# Fitting a helical minibinder to a strand-and-loop site on a DUF5680 protein

This site on the DUF5680 domain-containing protein posed a problem of mixed chemistry. Its strands presented an arginine and a phenylalanine, while nearby loops placed acidic side chains among proline and valine. A binder to such a surface has to cover nonpolar atoms without stripping water from charged groups and leaving them unpaired.

Target sequence: MTSDTLIKADTDVLASFLVEAKRKTYAANGESGEERRADGGRELTYESGQFLYRDRYYGFNPFVGQELVFKKGQCIWAMNYYGEVSPEVVDVKAVYAFLKAALREVDTRNPFRGPYNFTDEKYSYQNVCGGNVERFNGREVIKRGDFEIYKLSYQGGLVKI

Starting minibinder, 65 residues: SEEQEAADRDTFRTVMEIFQELEEHGRATPATLARVMRFARRKLKGNPALLEEAKARYAELRRKQ

A model of the two together, with the target as the first chain:
């Protein structure tokens, strides 16, 4: 088995873990497992097998956060994000509920946020990402009709020790 | 085209619904109204009738400020 084959297998496992972690954490309804930090941040964790996932974020609107994955105590992957609901939105929580529904549909082809698209009667979600689990950047938006009411930029990749 | 007119009607409906929600919740400020109207001007520039209706509603809401 070559070095390149082992690296590919590890990144496939990482992508699968990310999908599971996201479905079990911030895409879930409610705040089960969320820990409040002394600095006002909030933190969610998920552990399965050799991996530990941590999502720590600050603010309600706008918000900023970072997701990390640790393997045997070593940070091996990170994603930063910054999101904002537009000021003319009256019901910010409704937008976040729709966002969570979209994020539950995440899959291993794009394991960072939600699917390329997701729609209900009122809102549409779109996610455009360049790169892959090793190094990526992307942007997600929610629209009401054609009116963009939410946006988030994200970037990340593997972290070398 | 029929597709473009349907899109314009959908945009207009969205604009008018947002204006109404802003008014109902006491959020129709100069800043929020301007953001919605900027969107309306950009998306409805090819449909003067609908744009003028949106402008009329905007002006009404601004007078109530």
């Amino acid at each position: 088995m070559t070095s390149d084959t082992l690296i590919k297998a590890d990144t496939d496992v990482l992508a699968s873990f990310l999908v599971e972690a996201k479905r079990k954490t911030y895409a879930a309804n409610g705040e089960s497992g969320e820990e409040r930090r002394a600095d006002g941040g909030r933190e969610l964790t998920y552990e399965s097998g050799q991996f530990l996932y941590r999502d720590r974020y600050y603010g309600f609107n706008p918000f900023v956060g970072q997701e990390l994955v640790f393997k045997k105590g070593q940070c091996i992957w990170a994603m930063n994000y910054y999101g904002e609901v537009s000021p003319e939105v009256v019901d910010v929580k409704a937008v976040y509920a729709f966002l969570k529904a979209a994020l539950r549909e995440v899959d291993t082809r794009n394991p960072f946020r939600g699917p390329y698209n997701f729609t209900d009667e009122k809102y549409s979600y779109q996610n455009v990402c360049g790169g892959n689990v090793e190094r990526f950047n992307g942007r997600e938006v929610i629209k009401r009709g054609d009116f963009e009411i939410y946006k988030l930029s994200y970037q990340g990749g593997l972290v070398k020790i | 085209s029929e597709e473009q007119e349907a899109a314009d009607r959908d945009t207009f409906r969205t604009v008018m619904e947002i204006f109404q929600e802003l008014e109902e919740h006491g959020r129709a400020t100069p800043a929020t109204l301007a953001r919605v109207m900027r969107f309306a001007r950009r998306k409805l520039k090819g449909n003067p009738a609908l744009l003028e209706e949106a402008k009329a509603r905007y002006a009404e809401l601004r007078r109530k400020q």

All structures and outcomes here came from prediction, and none was measured. Each design was compared with the baseline, meaning the best design up to that point. All substitutions were in the binder.

## Design 1: H25N/Q65N

Binder H25, on helix 1, rested against target V90, while the terminal Q65 had no consistent contact with the target. With both changed to asparagine, the design scored level with the baseline, and the starting sequence was retained.

N25 still lay against target V90, and N65 remained uninvolved. This contact apparently did not require the histidine ring.

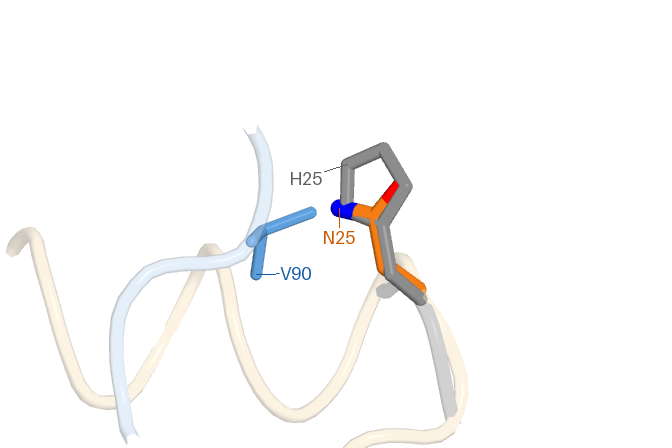
H25N beside target V90, with the old side chain in gray, the new one in orange and the target residue in blue. Only one of the repeated predictions is pictured each time, with dashes for its possible hydrogen bonds; some don't hold up in repeat predictions, and the text doesn't count them.

## Design 2: R35D/F39L

On helix 2, R35 touched target P87 and formed a salt bridge with target E88, while F39 lay against target D146 and F147. The double substitution was predicted to bind far more weakly and was dropped.

No reliable bound arrangement emerged. Aspartate may have repelled target E88, and leucine may have covered less surface than the aromatic ring, but the effects could not be separated.

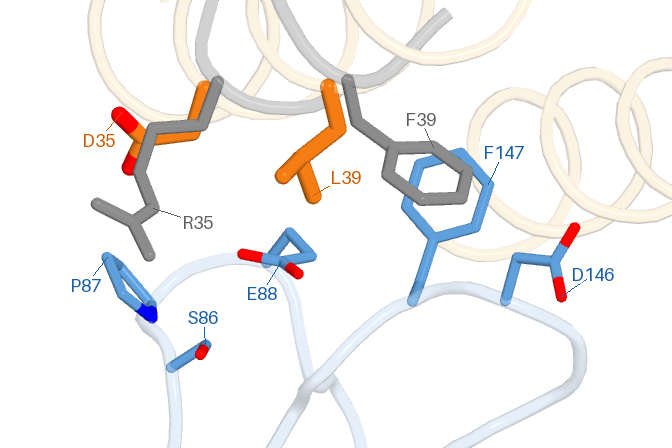
R35D/F39L with target S86, P87, E88, D146 and F147.

## Design 3: E21Q/R35M

Both original residues formed salt bridges, E21 from helix 1 to target R144 and R35 from helix 2 to target E88. Their neutral replacements scored far below the baseline and were not kept.

The binder could not be placed with confidence. Glutamine and methionine roughly preserved side-chain length, so lost charge pairing was a plausible cause, although this design could not show which position mattered.

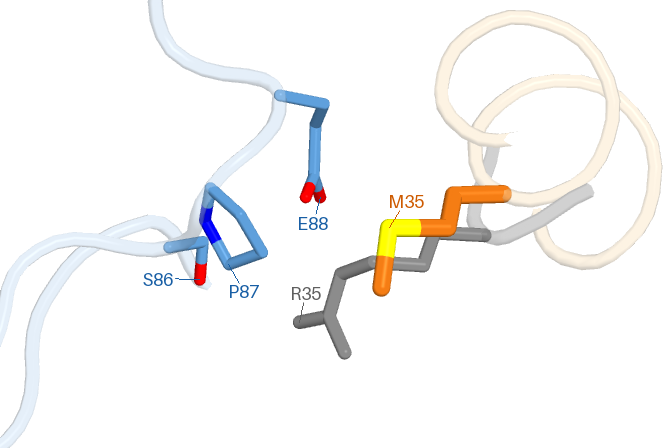
R35M near target S86, P87 and E88.

## Design 4: T14V

T14, on helix 1, leaned against target R144. With valine there, the design was predicted to bind more tightly, and it became the baseline.

V14 kept the same partner. Valine has nearly the shape of threonine, with a methyl in place of the hydroxyl, and it probably made a better neighbor for the hydrocarbon portion of the arginine. Even a charged residue offers some nonpolar surface.

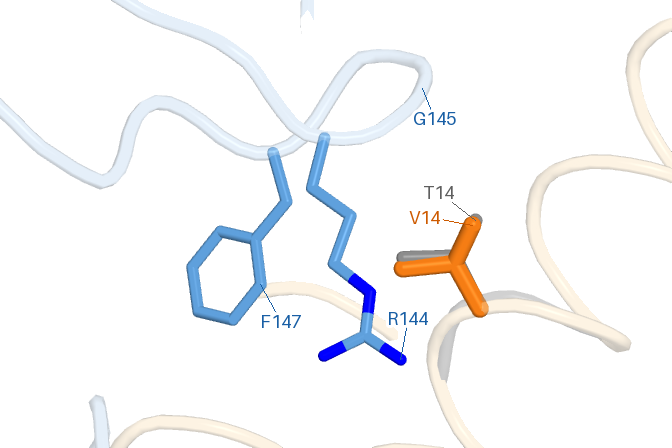
T14V alongside target R144, G145 and F147.

## Design 5: E21F

Phenylalanine replaced the helix 1 glutamate that paired with target R144. Predicted binding was much worse, so E21 stayed.

There was no dependable complex to inspect. An aromatic ring can stack against arginine, but it evidently could not stand in for the carboxylate here. The lost salt bridge was the likely cause, perhaps compounded by the ring's bulk.

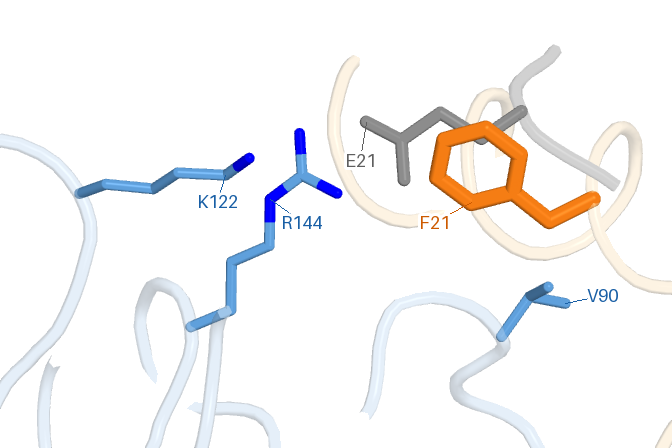
E21F with target V90, K122 and R144.

## Design 6: T32S

In the baseline, T32 on helix 2 sat against target P87 and E88. Serine scored below it and was set aside.

S32 touched only target E88, and binder R27 lost its hydrogen bond to the backbone of target P87. The threonine methyl may have helped seat this target loop, which would explain why removing it also affected another binder residue.

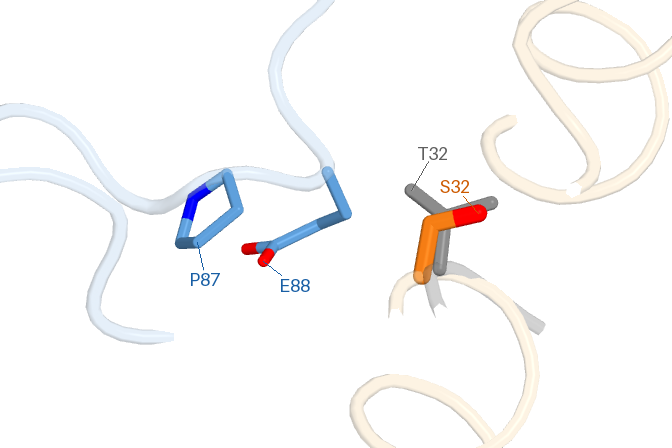
T32S next to target P87 and E88.

## Design 7: R27K

R27, in the loop between the binder's helices, donated a hydrogen bond to the backbone of target P87. The lysine version was predicted to bind about equally well, leaving the baseline unchanged.

K27 lay against target V90 instead of making that bond. Either the new contact compensated, or the hydrogen bond was worth little, as is common when water competes for the same groups.

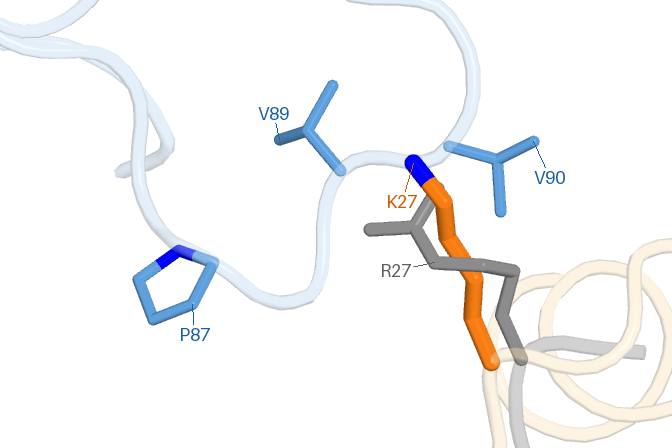
R27K near target P87, V89 and V90.

## Design 8: R35N

Asparagine replaced the helix 2 arginine that contacted target P87 and paired with the charge of target E88. This design scored above the baseline, and R35N was carried forward with T14V.

N35 sat against target E88 and hydrogen-bonded to it. A short amide has less flexibility to lose on binding than arginine, which may have outweighed the lost salt bridge. Positive charge was therefore dispensable here, making E21Q the stronger suspect in design 3 without clearing methionine.

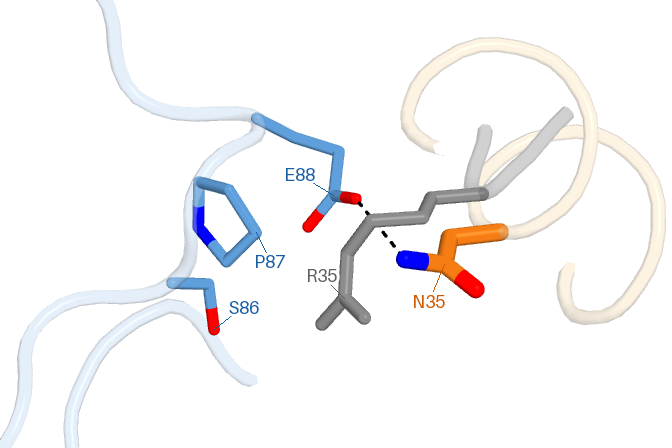
R35N with target S86, P87 and E88.

## Design 9: N35V

The newly installed N35, hydrogen-bonded to target E88, was changed to valine. The result was predicted to bind more weakly, and asparagine remained.

V35 contacted target F147 in place of E88. Its side chain could donate no hydrogen bond, and the nonpolar contact apparently did not repay that loss. Unlike at position 14, the polar group removed here had a hydrogen-bonding partner on the target.

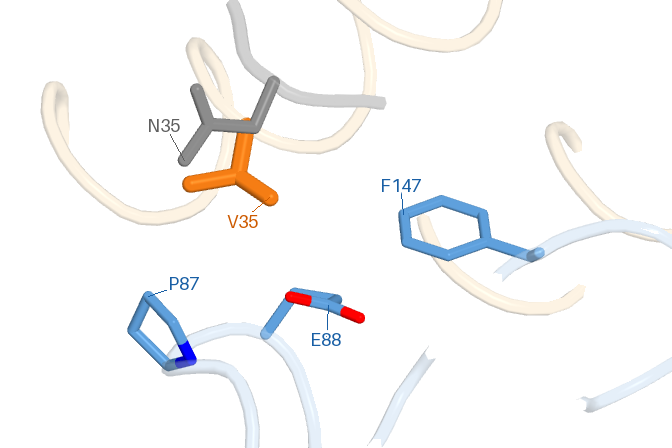
N35V among target P87, E88 and F147.

## Design 10: L22P

L22 lay within helix 1 and rested on target E88. Proline at this position scored far below the baseline and was discarded.

The prediction gave no trustworthy placement for the binder. Proline lacks the backbone NH needed for helical hydrogen bonding, so it probably distorted the helix beside binder E21, in addition to removing the leucine contact.

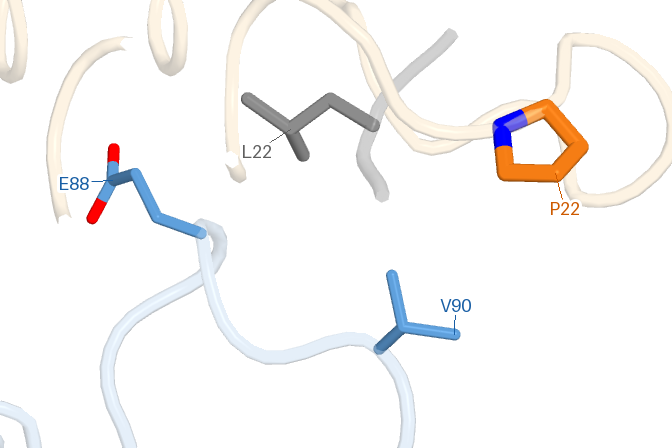
L22P laid onto the earlier design's pose, with target E88 and V90.

## Design 11: D10T

D10, early in helix 1, only grazed target G145. Threonine made no appreciable difference to predicted binding and was not adopted.

T10 had no persistent target contact. The position seemed too peripheral for the loss of its charge to matter.

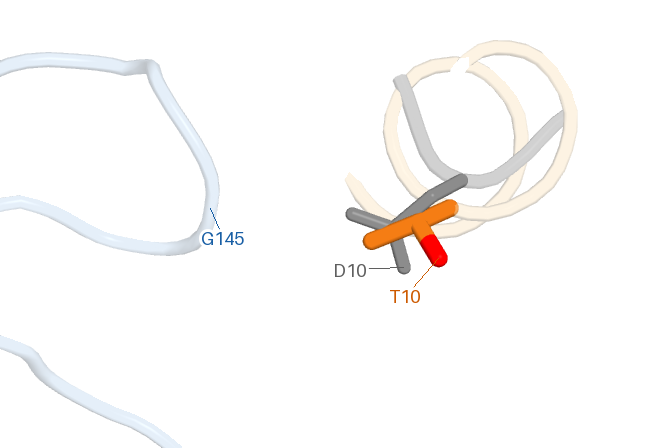
D10T near target G145.

## Design 12: E21M/N35H

These substitutions replaced E21, the salt-bridge partner of target R144, and N35, the hydrogen-bond partner of target E88. Together they were predicted to bind far worse, and neither was retained.

The bound orientation was too uncertain to assign contacts. Histidine's share was unknown, but glutamine, phenylalanine and methionine at position 21 had all accompanied large losses, consistent with a need for the carboxylate.

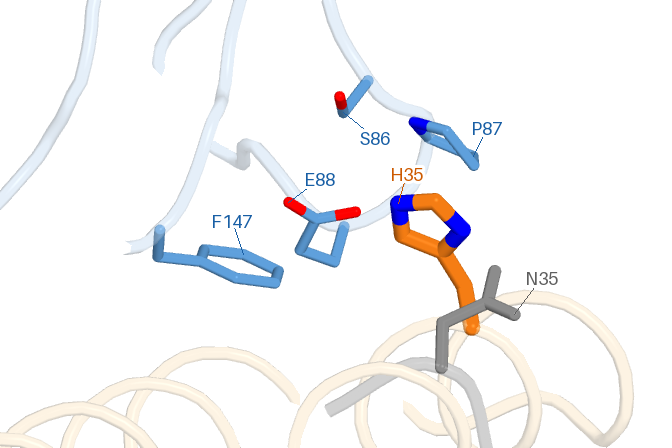
N35H with target S86, P87, E88 and F147.

## Design 13: V36A

V36, on helix 2, pressed against target E88. Trimming it to alanine gave a design that scored far below the baseline, so valine was kept.

A36 only brushed target F147. Binder I18 gained contact with target E88, but binder N35 no longer nestled against that residue, and binder K43 lost both its packing and its salt bridge with target D146. Valine's bulk probably set how helix 2 lay on the target, so the effect spread along the helix.

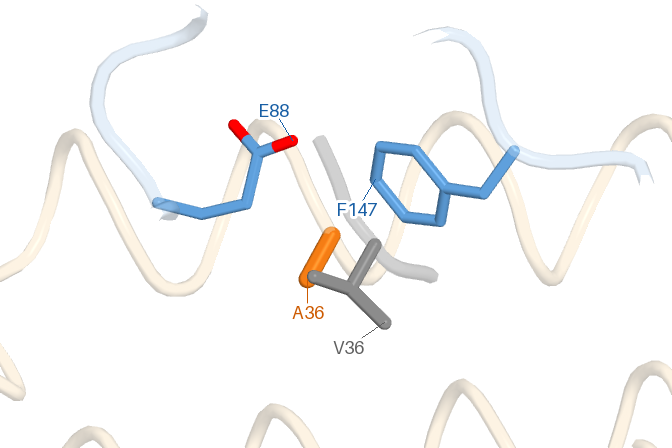
V36A beside target E88 and F147.

## Design 14: H25W

H25, which touched target V90 from the end of helix 1, was enlarged to tryptophan. This design was predicted to bind worse and went no further.

W25 still met target V90, so the contacts did not explain the loss. Since asparagine had been tolerated in design 1, the indole may simply have been too large to fit comfortably.

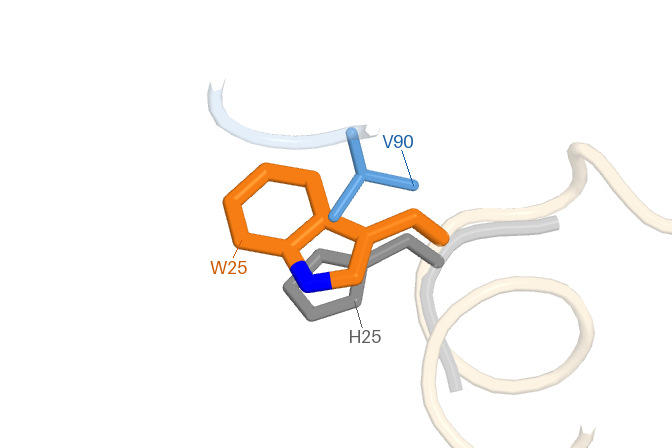
H25W next to target V90.

## Design 15: R27L/F39M

Loop residue R27 hydrogen-bonded to the backbone of target P87, and F39 on helix 2 covered target D146 and F147. The pair of substitutions was predicted to bind much more weakly, and the baseline stood.

L27 lay against target V90, while M39 retained only target F147. Binder T11, V14 and V15 also came into contact with that ring, but binder N35 lost its hydrogen bond and packing with target E88. This suggested a shifted binder whose added nonpolar contacts did not compensate. Both designs that replaced F39 fared badly, though each carried another substitution.

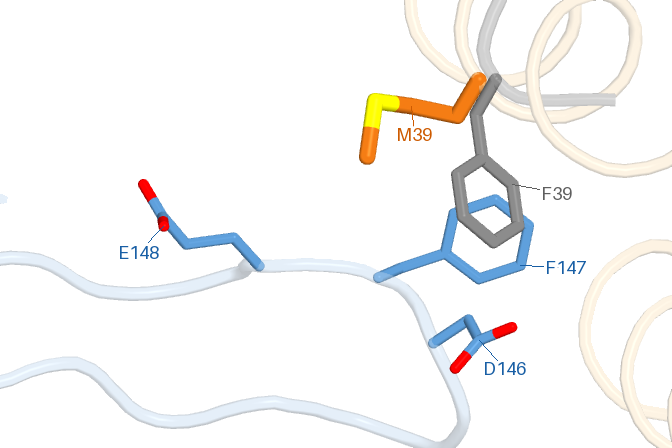
F39M with target D146, F147 and E148.

## Design 16: F19W/E23D

Neither F19 nor E23, both on helix 1, made lasting contact with the target. With tryptophan and aspartate in their places, the design was predicted to bind better and became the baseline.

W19 and D23 also stayed off the interface, but binder V36 gained contact with target F147. A subtle change in how the helices packed was one possible cause. No direct contact explained the gain, and neither substitution could be credited alone.

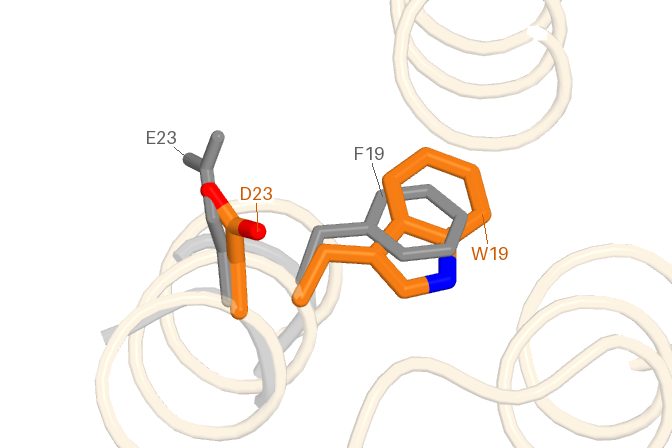
F19W/E23D, with no target residue close enough to be drawn.

## The final design and what this target wanted

The best design carried T14V/F19W/E23D/R35N. It scored far above the starting sequence, and its interface was predicted with confidence.

Final sequence: SEEQEAADRDTFRVVMEIWQELDEHGRATPATLANVMRFARRKLKGNPALLEEAKARYAELRRKQ

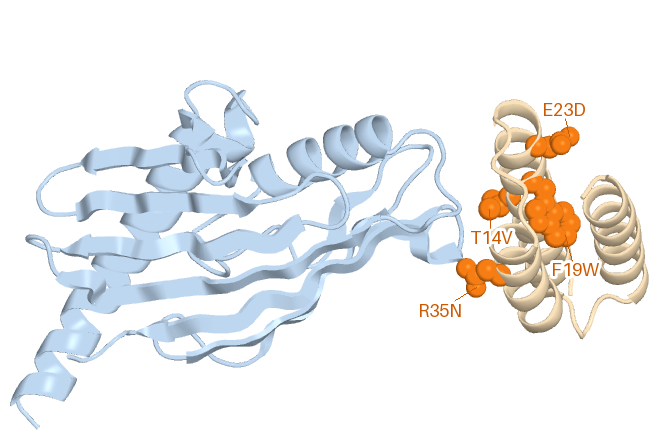
The whole final complex, with the target in pale blue, the binder in pale orange and the side chains that differ from the start as orange spheres.

On helix 1, the predictions favored surrounding target R144 with both charge and nonpolar surface. Binder E17 and E21 supplied salt bridges, while V14 and I18 supplied packing. The evidence was strongest for glutamate at 21 and valine at 14, since E17 and I18 were never varied.

Along the target loop from P87 to V90, the predictions favored leucine at binder position 22, a modest side chain at 25, arginine or lysine at 27, threonine at 32, and a short hydrogen-bond donor, asparagine, at 35. Binder V36 spanned target E88 and F147, the aromatic F39 covered target D146 and F147, and K43 paired with target D146, although neither F39 nor K43 was tested alone.

For predicted binding, the changes to avoid were removing the acid at 21, putting proline at 22, shrinking 32 or 36, and placing tryptophan at 25 or valine at 35. Added hydrophobicity was favored only selectively, and the best-scoring designs kept polar partners for target R144 and E88.